The target was the bacterial nucleoid-associated protein F4Y54_00580, or possibly one domain of it: MRRGGGGGQRGRGGAQTGQLAEAQAMLQRAQEELAAKTVEGTAGGGAVRVTMNGEQKVQAIDIEPDVVDPEDVEMLEDLVLAAIHDASERANALQADSLGALTGGLDLPGLGG

The starting design was a 70-residue minibinder: MTREEMREFFRENEEDLREILRKNPGNLKEFIRALVELIGDLGFDELDPEDRAEFISMAILLMVEAAEEA

Folding the sequences together gives this model.
């Protein structure tokens, strides 16, 4: 029976499989932490406000009555799009900070470039 | 209109709102335009400005949530 080289491994819980499971668990925790954080995008000086989480899921939309004008629907359309874009940019920054902290503390194989 | 009346109004028209969302996938401007038209057909002029804004906000959130669900 050979134990020194691991050549008699049974294949269960192999180091390669265990490393993948740990990496998947770490990524899942990071995603859950991002989902719990929110940012707020705005447009029109705050007339439209979009709350988005770190996974870019919209949580709330707040629209001031002054920009809901049936004679100028295009302004409302543009403000909502702009607020969503602003929130998305802020969520991207949140993701980048979380990922940068993770990768900055780890020497990941395959990312040496 | 009270907030309770507005919620009932939204609930009564939710099926129409969802149909508008299904007909205009991936085009937010067309969704918003259709929402304003729907509110006009349902007496938009009778809603206080705050009620109109809240209704639009809830409808847009519903649309975005539906698009995010697989």
């Amino acid at each position: 029976m050979r134990r020194g080289g691991g050549g008699g491994q049974r294949g269960r819980g192999g180091a390669q499989t265990g490393q993948l499971a740990e990496a998947q668990a770490m990524l899942q925790r990071a995603q859950e932490e991002l989902a719990a954080k929110t940012v707020e995008g705005t447009a029109g000086g705050g007339a439209v406000r979009v709350t988005m989480n770190g996974e870019q899921k919209v949580q709330a939309i707040d629209i001031e009555p002054d920009v809901v004008d049936p004679e100028d629907v295009e302004m409302l359309e543009d403000l909502v799009l702009a607020a969503i874009h602003d929130a998305s940019e802020r969520a991207n920054a949140l993701q980048a900070d979380s990922l940068g902290a993770l990768t900055g503390g780890l020497d990941l194989p395959g990312l040496g470039g | 209109m009270t907030r309770e009346e507005m919620r009932e109004f939204f609930r009564e028209n939710e099926e129409d709102l969802r149909e508008i969302l299904r007909k205009n996938p991936g085009n937010l401007k067309e969704f918003i335009r259709a929402l304003v038209e729907l509110i006009g057909d349902l007496g938009f002029d009778e809603l206080d400005p705050e009620d109109r804004a809240e209704f639009i906000s809830m409808a847009i959130l519903l649309m975005v949530e539906a698009a995010e669900e697989a």

The site ran from the target's Lys57 and Val58, along a strand bearing Ile61 and Ile63, past Pro65, Val68 and Pro70, to a helix where hydrophobic Val73, Leu76, Val80 and Leu81 lay beside acidic Glu77 and Asp78. The binder's second helix faced that helix, and its third followed the strand. All structures and outcomes here were computed, and none was confirmed by experiment. Below, residues belong to the binder unless assigned to the target.

## Candidate 1: positions 28 and 50

Arginine in place of Leu28, with alanine in place of Glu50, was predicted to be harmful. Leu28 had rested on the target's Leu81, and Glu50 on its Pro65. The candidate could not be placed reliably on the target. Putting a charge against leucine is a plausible cost, but neither change was tested alone.

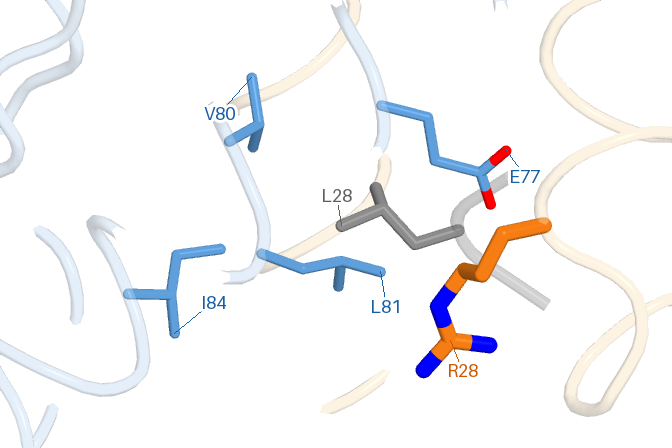
Arginine in place of Leu28 near the target's Val80 and Leu81, with the old side chain gray, the new one orange and target residues blue. These views use one predicted model apiece and draw its polar contacts as dashes; the discussion ignores those that don't recur across predictions.

## Candidate 2: positions 40 and 57

Valine in place of Gly40 and alanine in place of Ser57 were predicted to boost binding, and both were kept. Ser57 had hydrogen-bonded to the backbone of the target's Ile63, whereas alanine nestled against its Ile61 and Ile63. Val40 grazed the target's Pro70, and Ile56 gained contact with its Ile63 and Leu76. More continuous hydrophobic packing may have outweighed the lost hydrogen bond, though the credit cannot be divided.

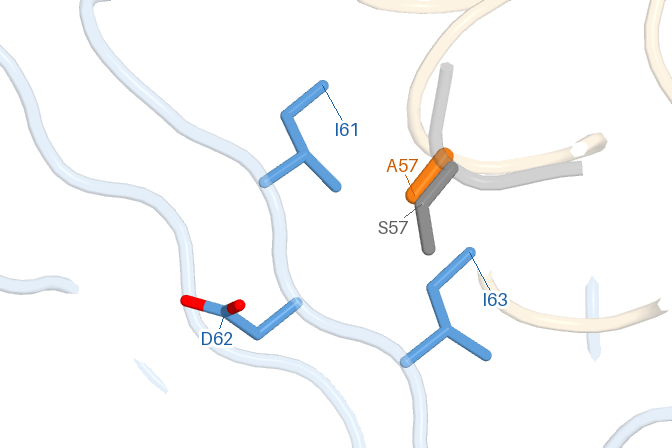
Alanine in place of Ser57, with the target's Ile61, Asp62 and Ile63.

## Candidate 3: positions 29 and 30

With arginine in place of Lys29 and glycine in place of Glu30, the predicted effect was positive, making this the best design so far. Lysine had formed a salt bridge with the target's Asp78. Arginine bridged to both its Glu77 and Asp78 while still lying on its Leu81. The broad guanidinium group probably suited the paired acids, although a contribution from position 30, off the interface, cannot be excluded.

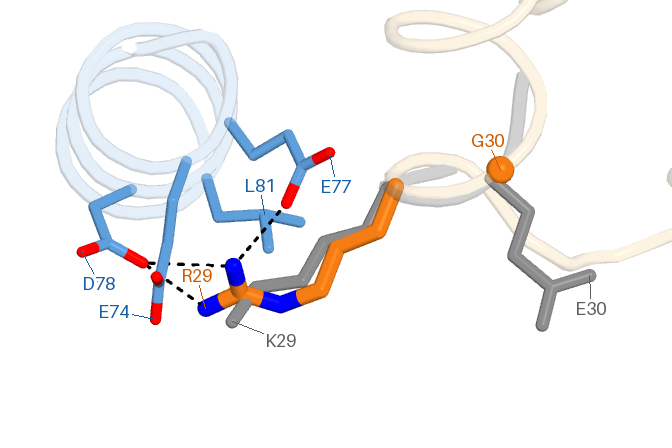
Arginine in place of Lys29 and glycine in place of Glu30, with the target's Glu77, Asp78 and Leu81.

## Candidate 4: positions 60 and 68

Asparagine in place of Ile60, together with leucine in place of Glu68, was predicted to destabilize the complex severely. Ile60 had sat between the target's Ile61 and Val80, while Glu68 lay along its Lys57 and hydrogen-bonded to its Val58 backbone. No dependable arrangement emerged, so I can only suspect that an amide in a greasy site, the loss of a hydrogen-bonding side chain, or both were responsible.

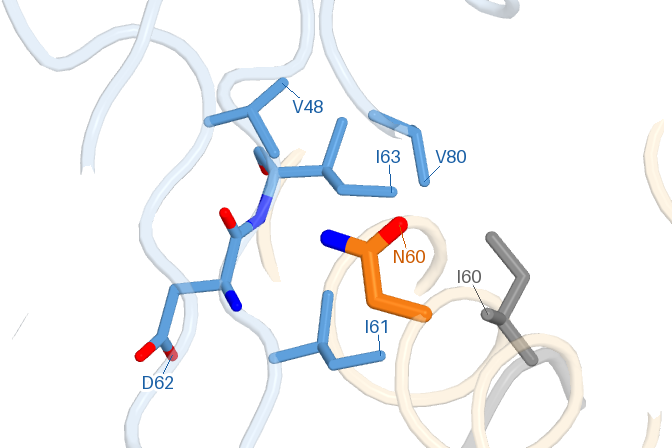
Asparagine in place of Ile60, laid onto the earlier design's pose, with the target's Ile61, Ile63 and Val80.

## Candidate 5: position 56

Tyrosine in place of Ile56 was predicted to diminish binding. Isoleucine had reached the target's Ile63, Val68 and Leu76, and of these the ring retained only Val68. Leu61 picked up the target's Ile61, but Arg33 and Ala53 lost its Val73 and Ile63 respectively, suggesting that the bulkier residue disturbed the fit of both helices.

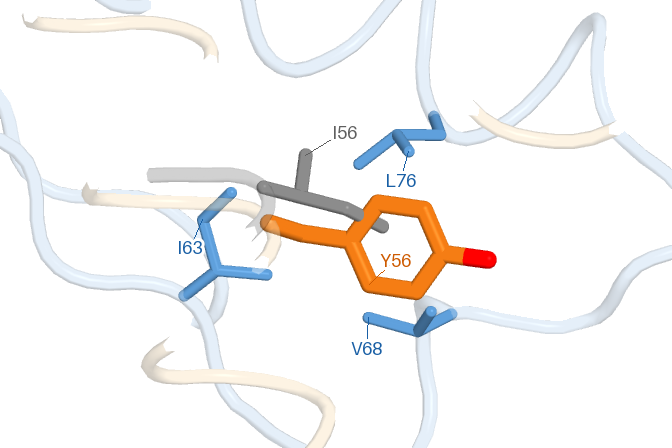
Tyrosine in place of Ile56, with the target's Ile63, Val68 and Leu76.

## Candidate 6: position 53

Proline in place of Ala53 had a negative predicted effect. Alanine had touched the target's Ile63 and Pro65. Proline added the target's Glu64 and Val68, while Glu50 came away from its Pro65. The site may have had little spare room, and proline can also strain a helix.

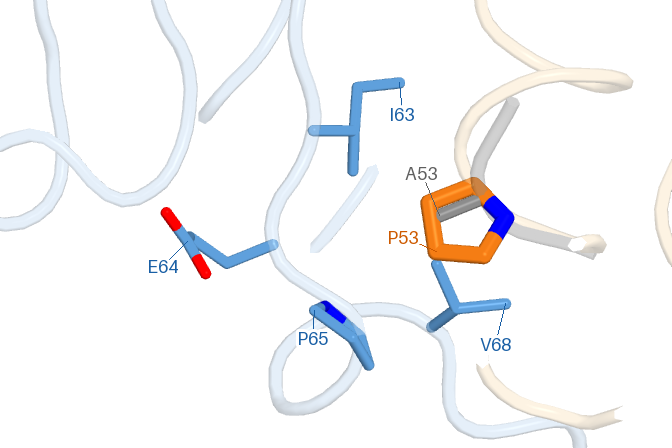
Proline in place of Ala53, with the target's Ile63, Glu64, Pro65 and Val68.

## Candidate 7: position 53

Methionine in place of Ala53 was predicted to be very harmful. It met the same target residues as alanine, Ile63 and Pro65, while Ile56 lost the target's Ile63. The long side chain perhaps wedged the surfaces apart, but the contacts hardly account for so large an effect.

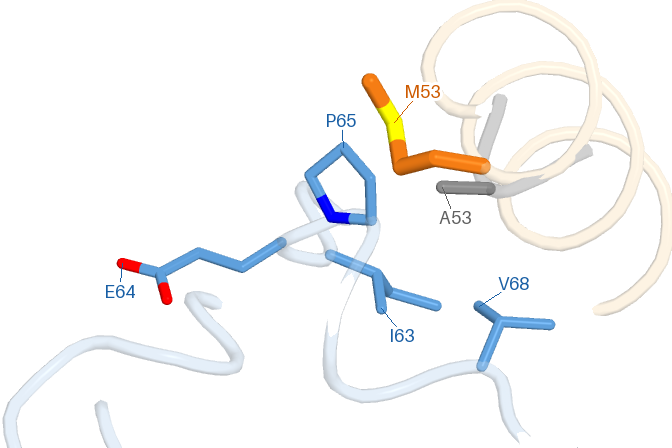
Methionine in place of Ala53, with the target's Ile63 and Pro65.

## Candidate 8: positions 33 and 68

Aspartate in place of Arg33 and tyrosine in place of Glu68 were predicted to be harmless, with no gain, and were not kept. Arg33 had touched the target's Val73 and paired with its Glu77, whereas aspartate brought a like charge near that acid. Tyr68 stayed against the target's Lys57 but bonded to the backbone of its Gln56 instead of Val58. Ile56 lost the target's Ile63. Either the changes offset each other or neither mattered much.

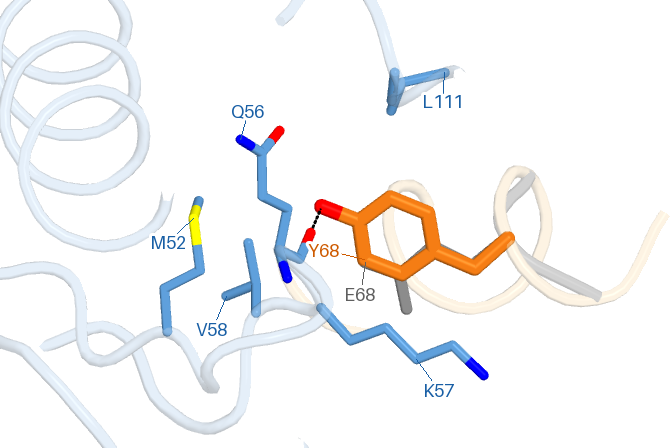
Tyrosine in place of Glu68, with the target's Gln56, Lys57 and Val58.

## Candidate 9: position 50

Isoleucine in place of Glu50 left predicted binding about the same and was not carried forward. Glutamate had leaned on the target's Pro65, which isoleucine only brushed, so this contact probably contributed little.

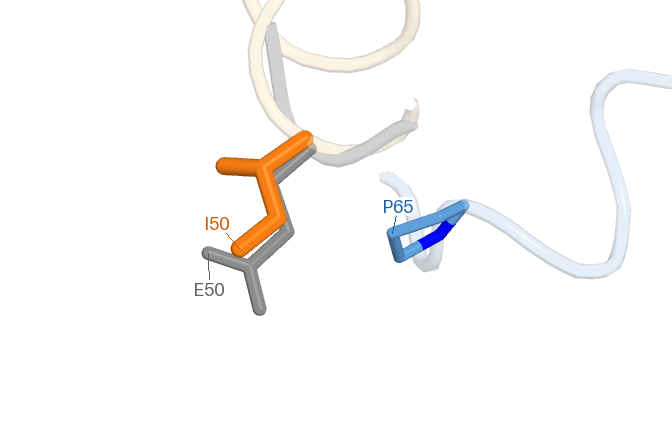
Isoleucine in place of Glu50, with the target's Pro65.

## Candidate 10: positions 33 and 53

For isoleucine in place of Arg33 with leucine in place of Ala53, the predicted effect was strongly negative. The binder found no trustworthy placement. The changes removed the charge that had paired with the target's Glu77 and added bulk facing its Ile63 and Pro65. The earlier results at position 53 make leucine the likelier cause.

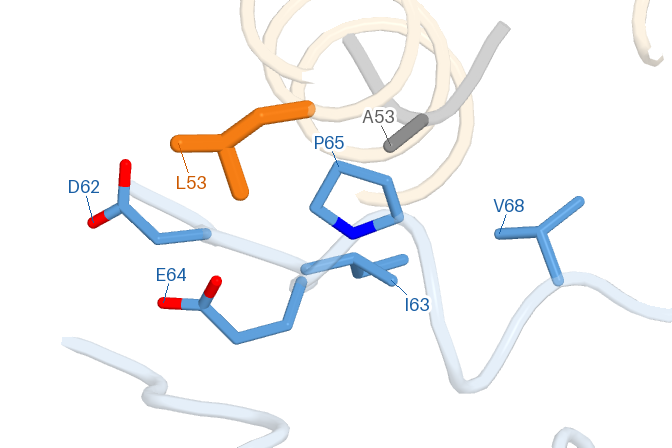
Leucine in place of Ala53, laid onto the earlier design's pose, with the target's Ile63 and Pro65.

## Candidate 11: positions 44 and 68

Tyrosine in place of Phe44 and phenylalanine in place of Glu68 were predicted to destabilize the complex. Phe44, in a loop, had covered the target's Val68 and Pro70. Tyrosine stayed on that proline and hydrogen-bonded to the valine's backbone. Phe68, lacking a polar tip, gave up the target's Lys57 and Val58 and merely skimmed its Gln56. Either change could have been costly.

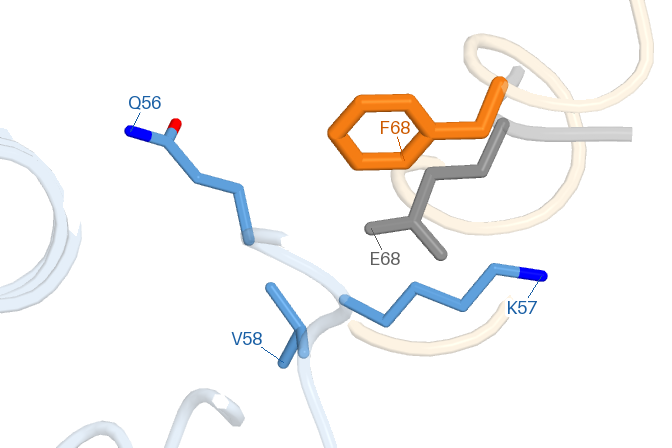
Phenylalanine in place of Glu68, with the target's Gln56, Lys57 and Val58.

## Candidate 12: positions 44 and 68

Tyrosine in place of both Phe44 and Glu68 was predicted to be harmful. Tyr44 behaved as before, while Tyr68 lay against the target's Lys57 and bonded to the backbone of its Gln56 and Val58. Hydrogen bonding there did not rescue the design, which points toward Tyr44, the shared change, without isolating it.

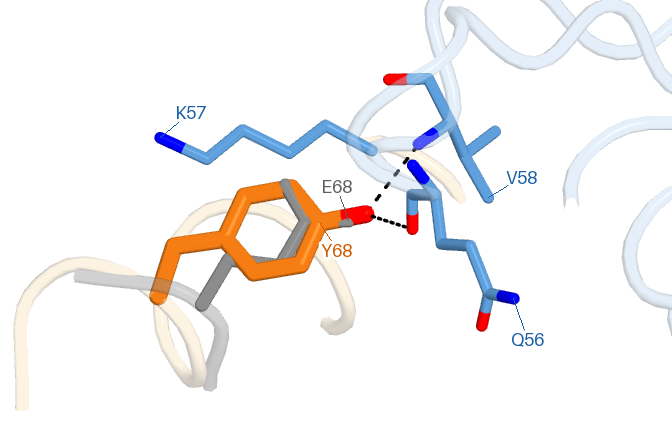
Tyrosine in place of Glu68, beside the target's Gln56, Lys57 and Val58.

## Candidate 13: position 44

Aspartate in place of Phe44 was predicted to stabilize the complex and joined the best design so far. The ring's packing against the target's Val68 and Pro70 disappeared, aspartate found no lasting partner, and Ile56 lost the target's Ile63. The contacts do not explain the gain. Aspartate may simply have suited the binder's loop.

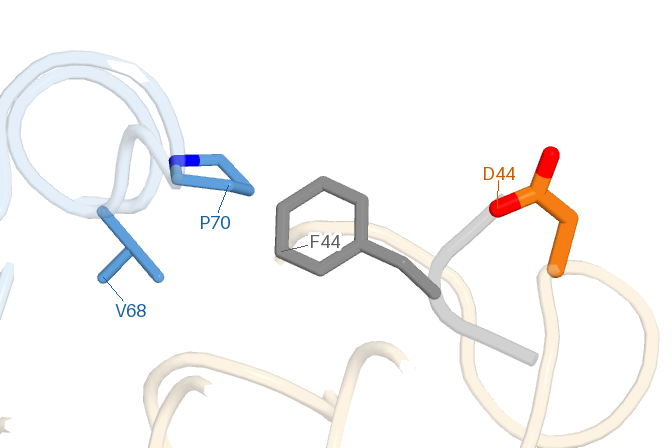
Aspartate in place of Phe44, with the target's Val68 and Pro70.

## Candidate 14: position 29

Methionine in place of Arg29 was predicted to diminish binding. It preserved the packing against the target's Glu77 and Leu81 but could not form the salt bridges to its Glu77 and Asp78. This fairly clean comparison suggests that the positive charge mattered.

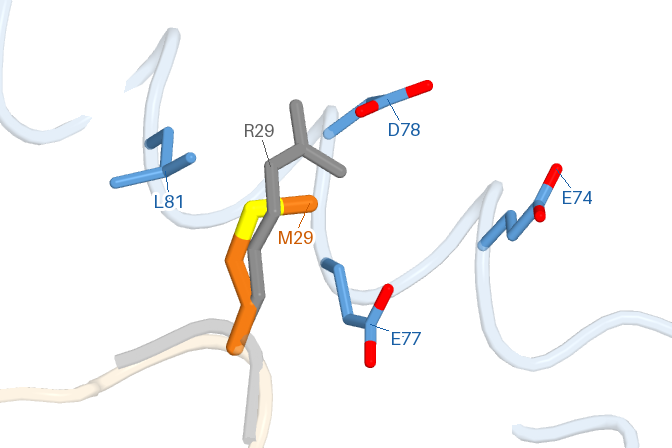
Methionine in place of Arg29, with the target's Glu77, Asp78 and Leu81.

## Candidate 15: positions 32 and 60

Glutamate in place of Ile32, with phenylalanine in place of Ile60, had a large negative predicted effect. Ile32 had fitted among the target's Leu76, Glu77 and Val80, and glutamate traded that packing for likely repulsion from the acid. Phe60 kept the target's Val80 but exchanged its Ile61 for its Leu76, and Val36 lost the target's Pro70. Together the changes seem to have disrupted the hydrophobic centre of the interface.

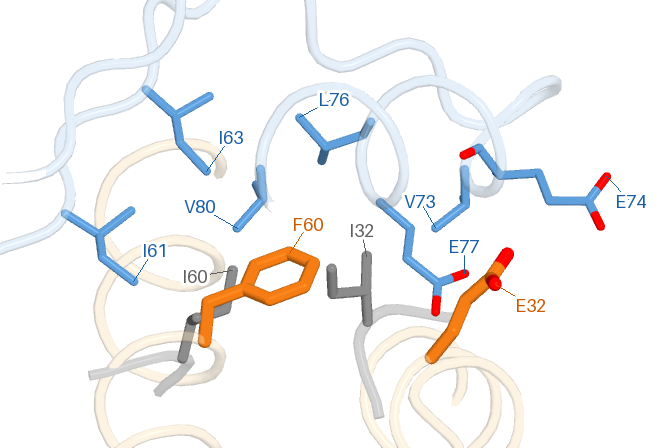
Phenylalanine in place of Ile60 and glutamate in place of Ile32, with the target's Ile61, Leu76, Glu77 and Val80.

## Candidate 16: positions 53 and 65

Arginine in place of Ala53 and valine in place of Glu65 were predicted to be harmful. Position 53 still met the target's Ile63 and Pro65, and position 65 still only grazed its Val58. The contacts offer no explanation, though the result fits a preference for a small residue at 53.

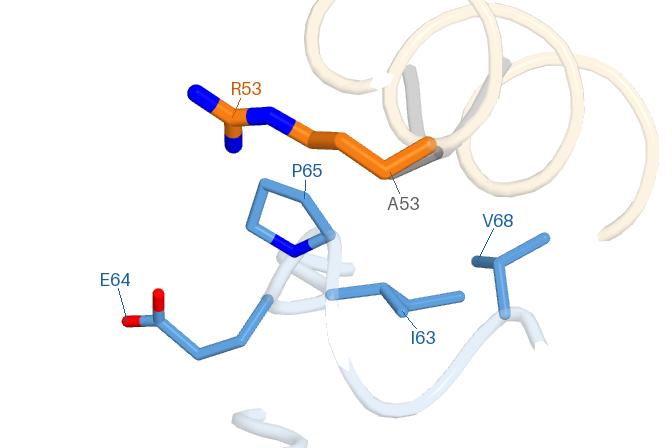
Arginine in place of Ala53, with the target's Ile63, Glu64 and Pro65.

## Candidate 17: position 63

Phenylalanine in place of Met63 was predicted to be helpful and was kept. Neither side chain engaged the target consistently, so the reason is not visible at the interface. The ring might have steadied the third helix from within the binder.

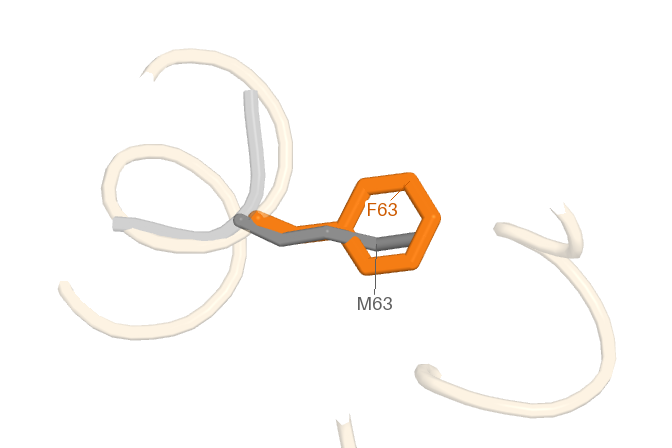
Phenylalanine in place of Met63, with no target residue close enough to be drawn.

## Candidate 18: position 13

With histidine in place of Asn13, the predicted effect was neutral, and asparagine stayed. This position on the first helix had no persistent target contact with either residue, which probably explains its indifference.

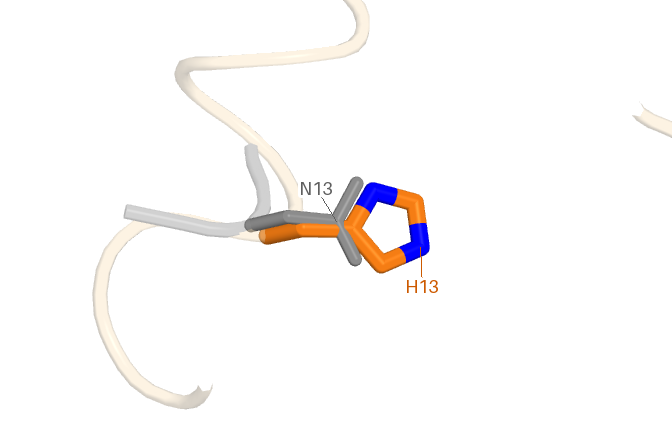
Histidine in place of Asn13, with no target residue near enough to show.

## Candidate 19: position 36

Leucine in place of Val36 was predicted to be harmless but no improvement, and was not adopted. Both residues touched the target's Val73, with leucine reaching its Leu76 instead of its Pro70. One hydrophobic contact apparently stood in for another.

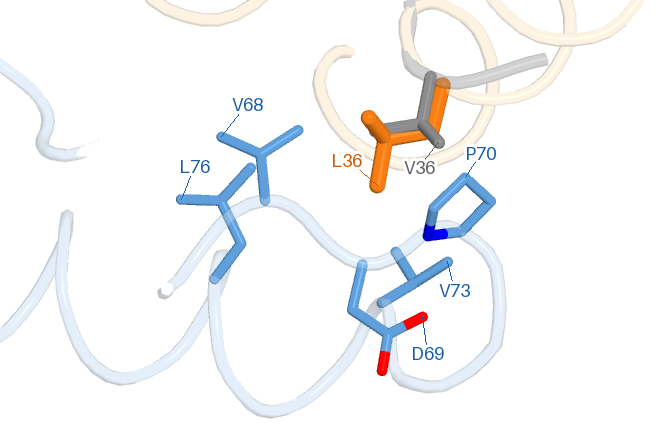
Leucine in place of Val36, with the target's Pro70, Val73 and Leu76.

## The final design

The best design overall came from candidate 17: MTREEMREFFRENEEDLREILRKNPGNLRGFIRALVELIVDLGDDELDPEDRAEFIAMAILLFVEAAEEA

It carried Arg29, Gly30, Val40, Asp44, Ala57 and Phe63. Its interface was confidently modelled, and its predicted binding was far better than that of the starting design.

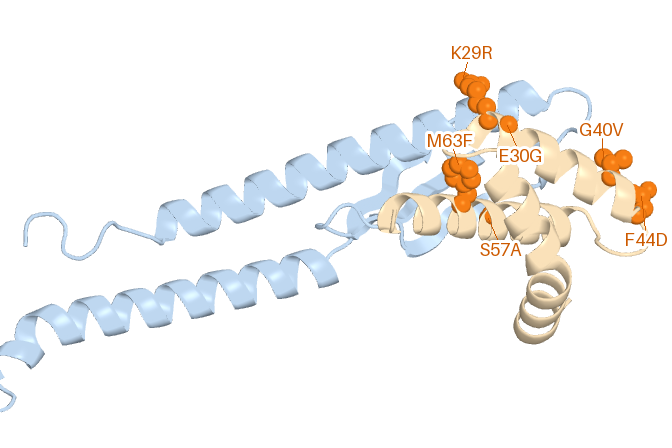
The whole final complex, with the target pale blue, the binder pale orange and side chains that differ from the start as orange spheres.

## What this target wants

The predictions favored two helices presenting a mostly aliphatic face. On one, Leu28, Ile32, Val36 and Val40 covered the target's surface from Pro70 to Leu81, with leucine also acceptable at 36. On the other, Ile56 met the target's Val68, Ile60 spanned its Ile61 and Val80, and Leu61 and Val64 covered its Val58. Alanine was favored at 53, against the target's Ile63 and Pro65, and probably at 57.

Around this core, the predictions favored a positive charge at 29, probably best as arginine, facing the target's Glu77 and Asp78. The salt bridge from Arg33 and the hydrogen bond from Glu68 to the target's backbone were retained, but were less clearly required. Aspartate at 44 and phenylalanine at 63 helped without steady contact with the target.

The changes to avoid, by these predictions, were larger residues or proline at 53, tyrosine at 56 and loss of the charge at 29. Paired changes also argued, less certainly, against polar or charged residues at 28, 32 and 60, phenylalanine at 60 and tyrosine at 44.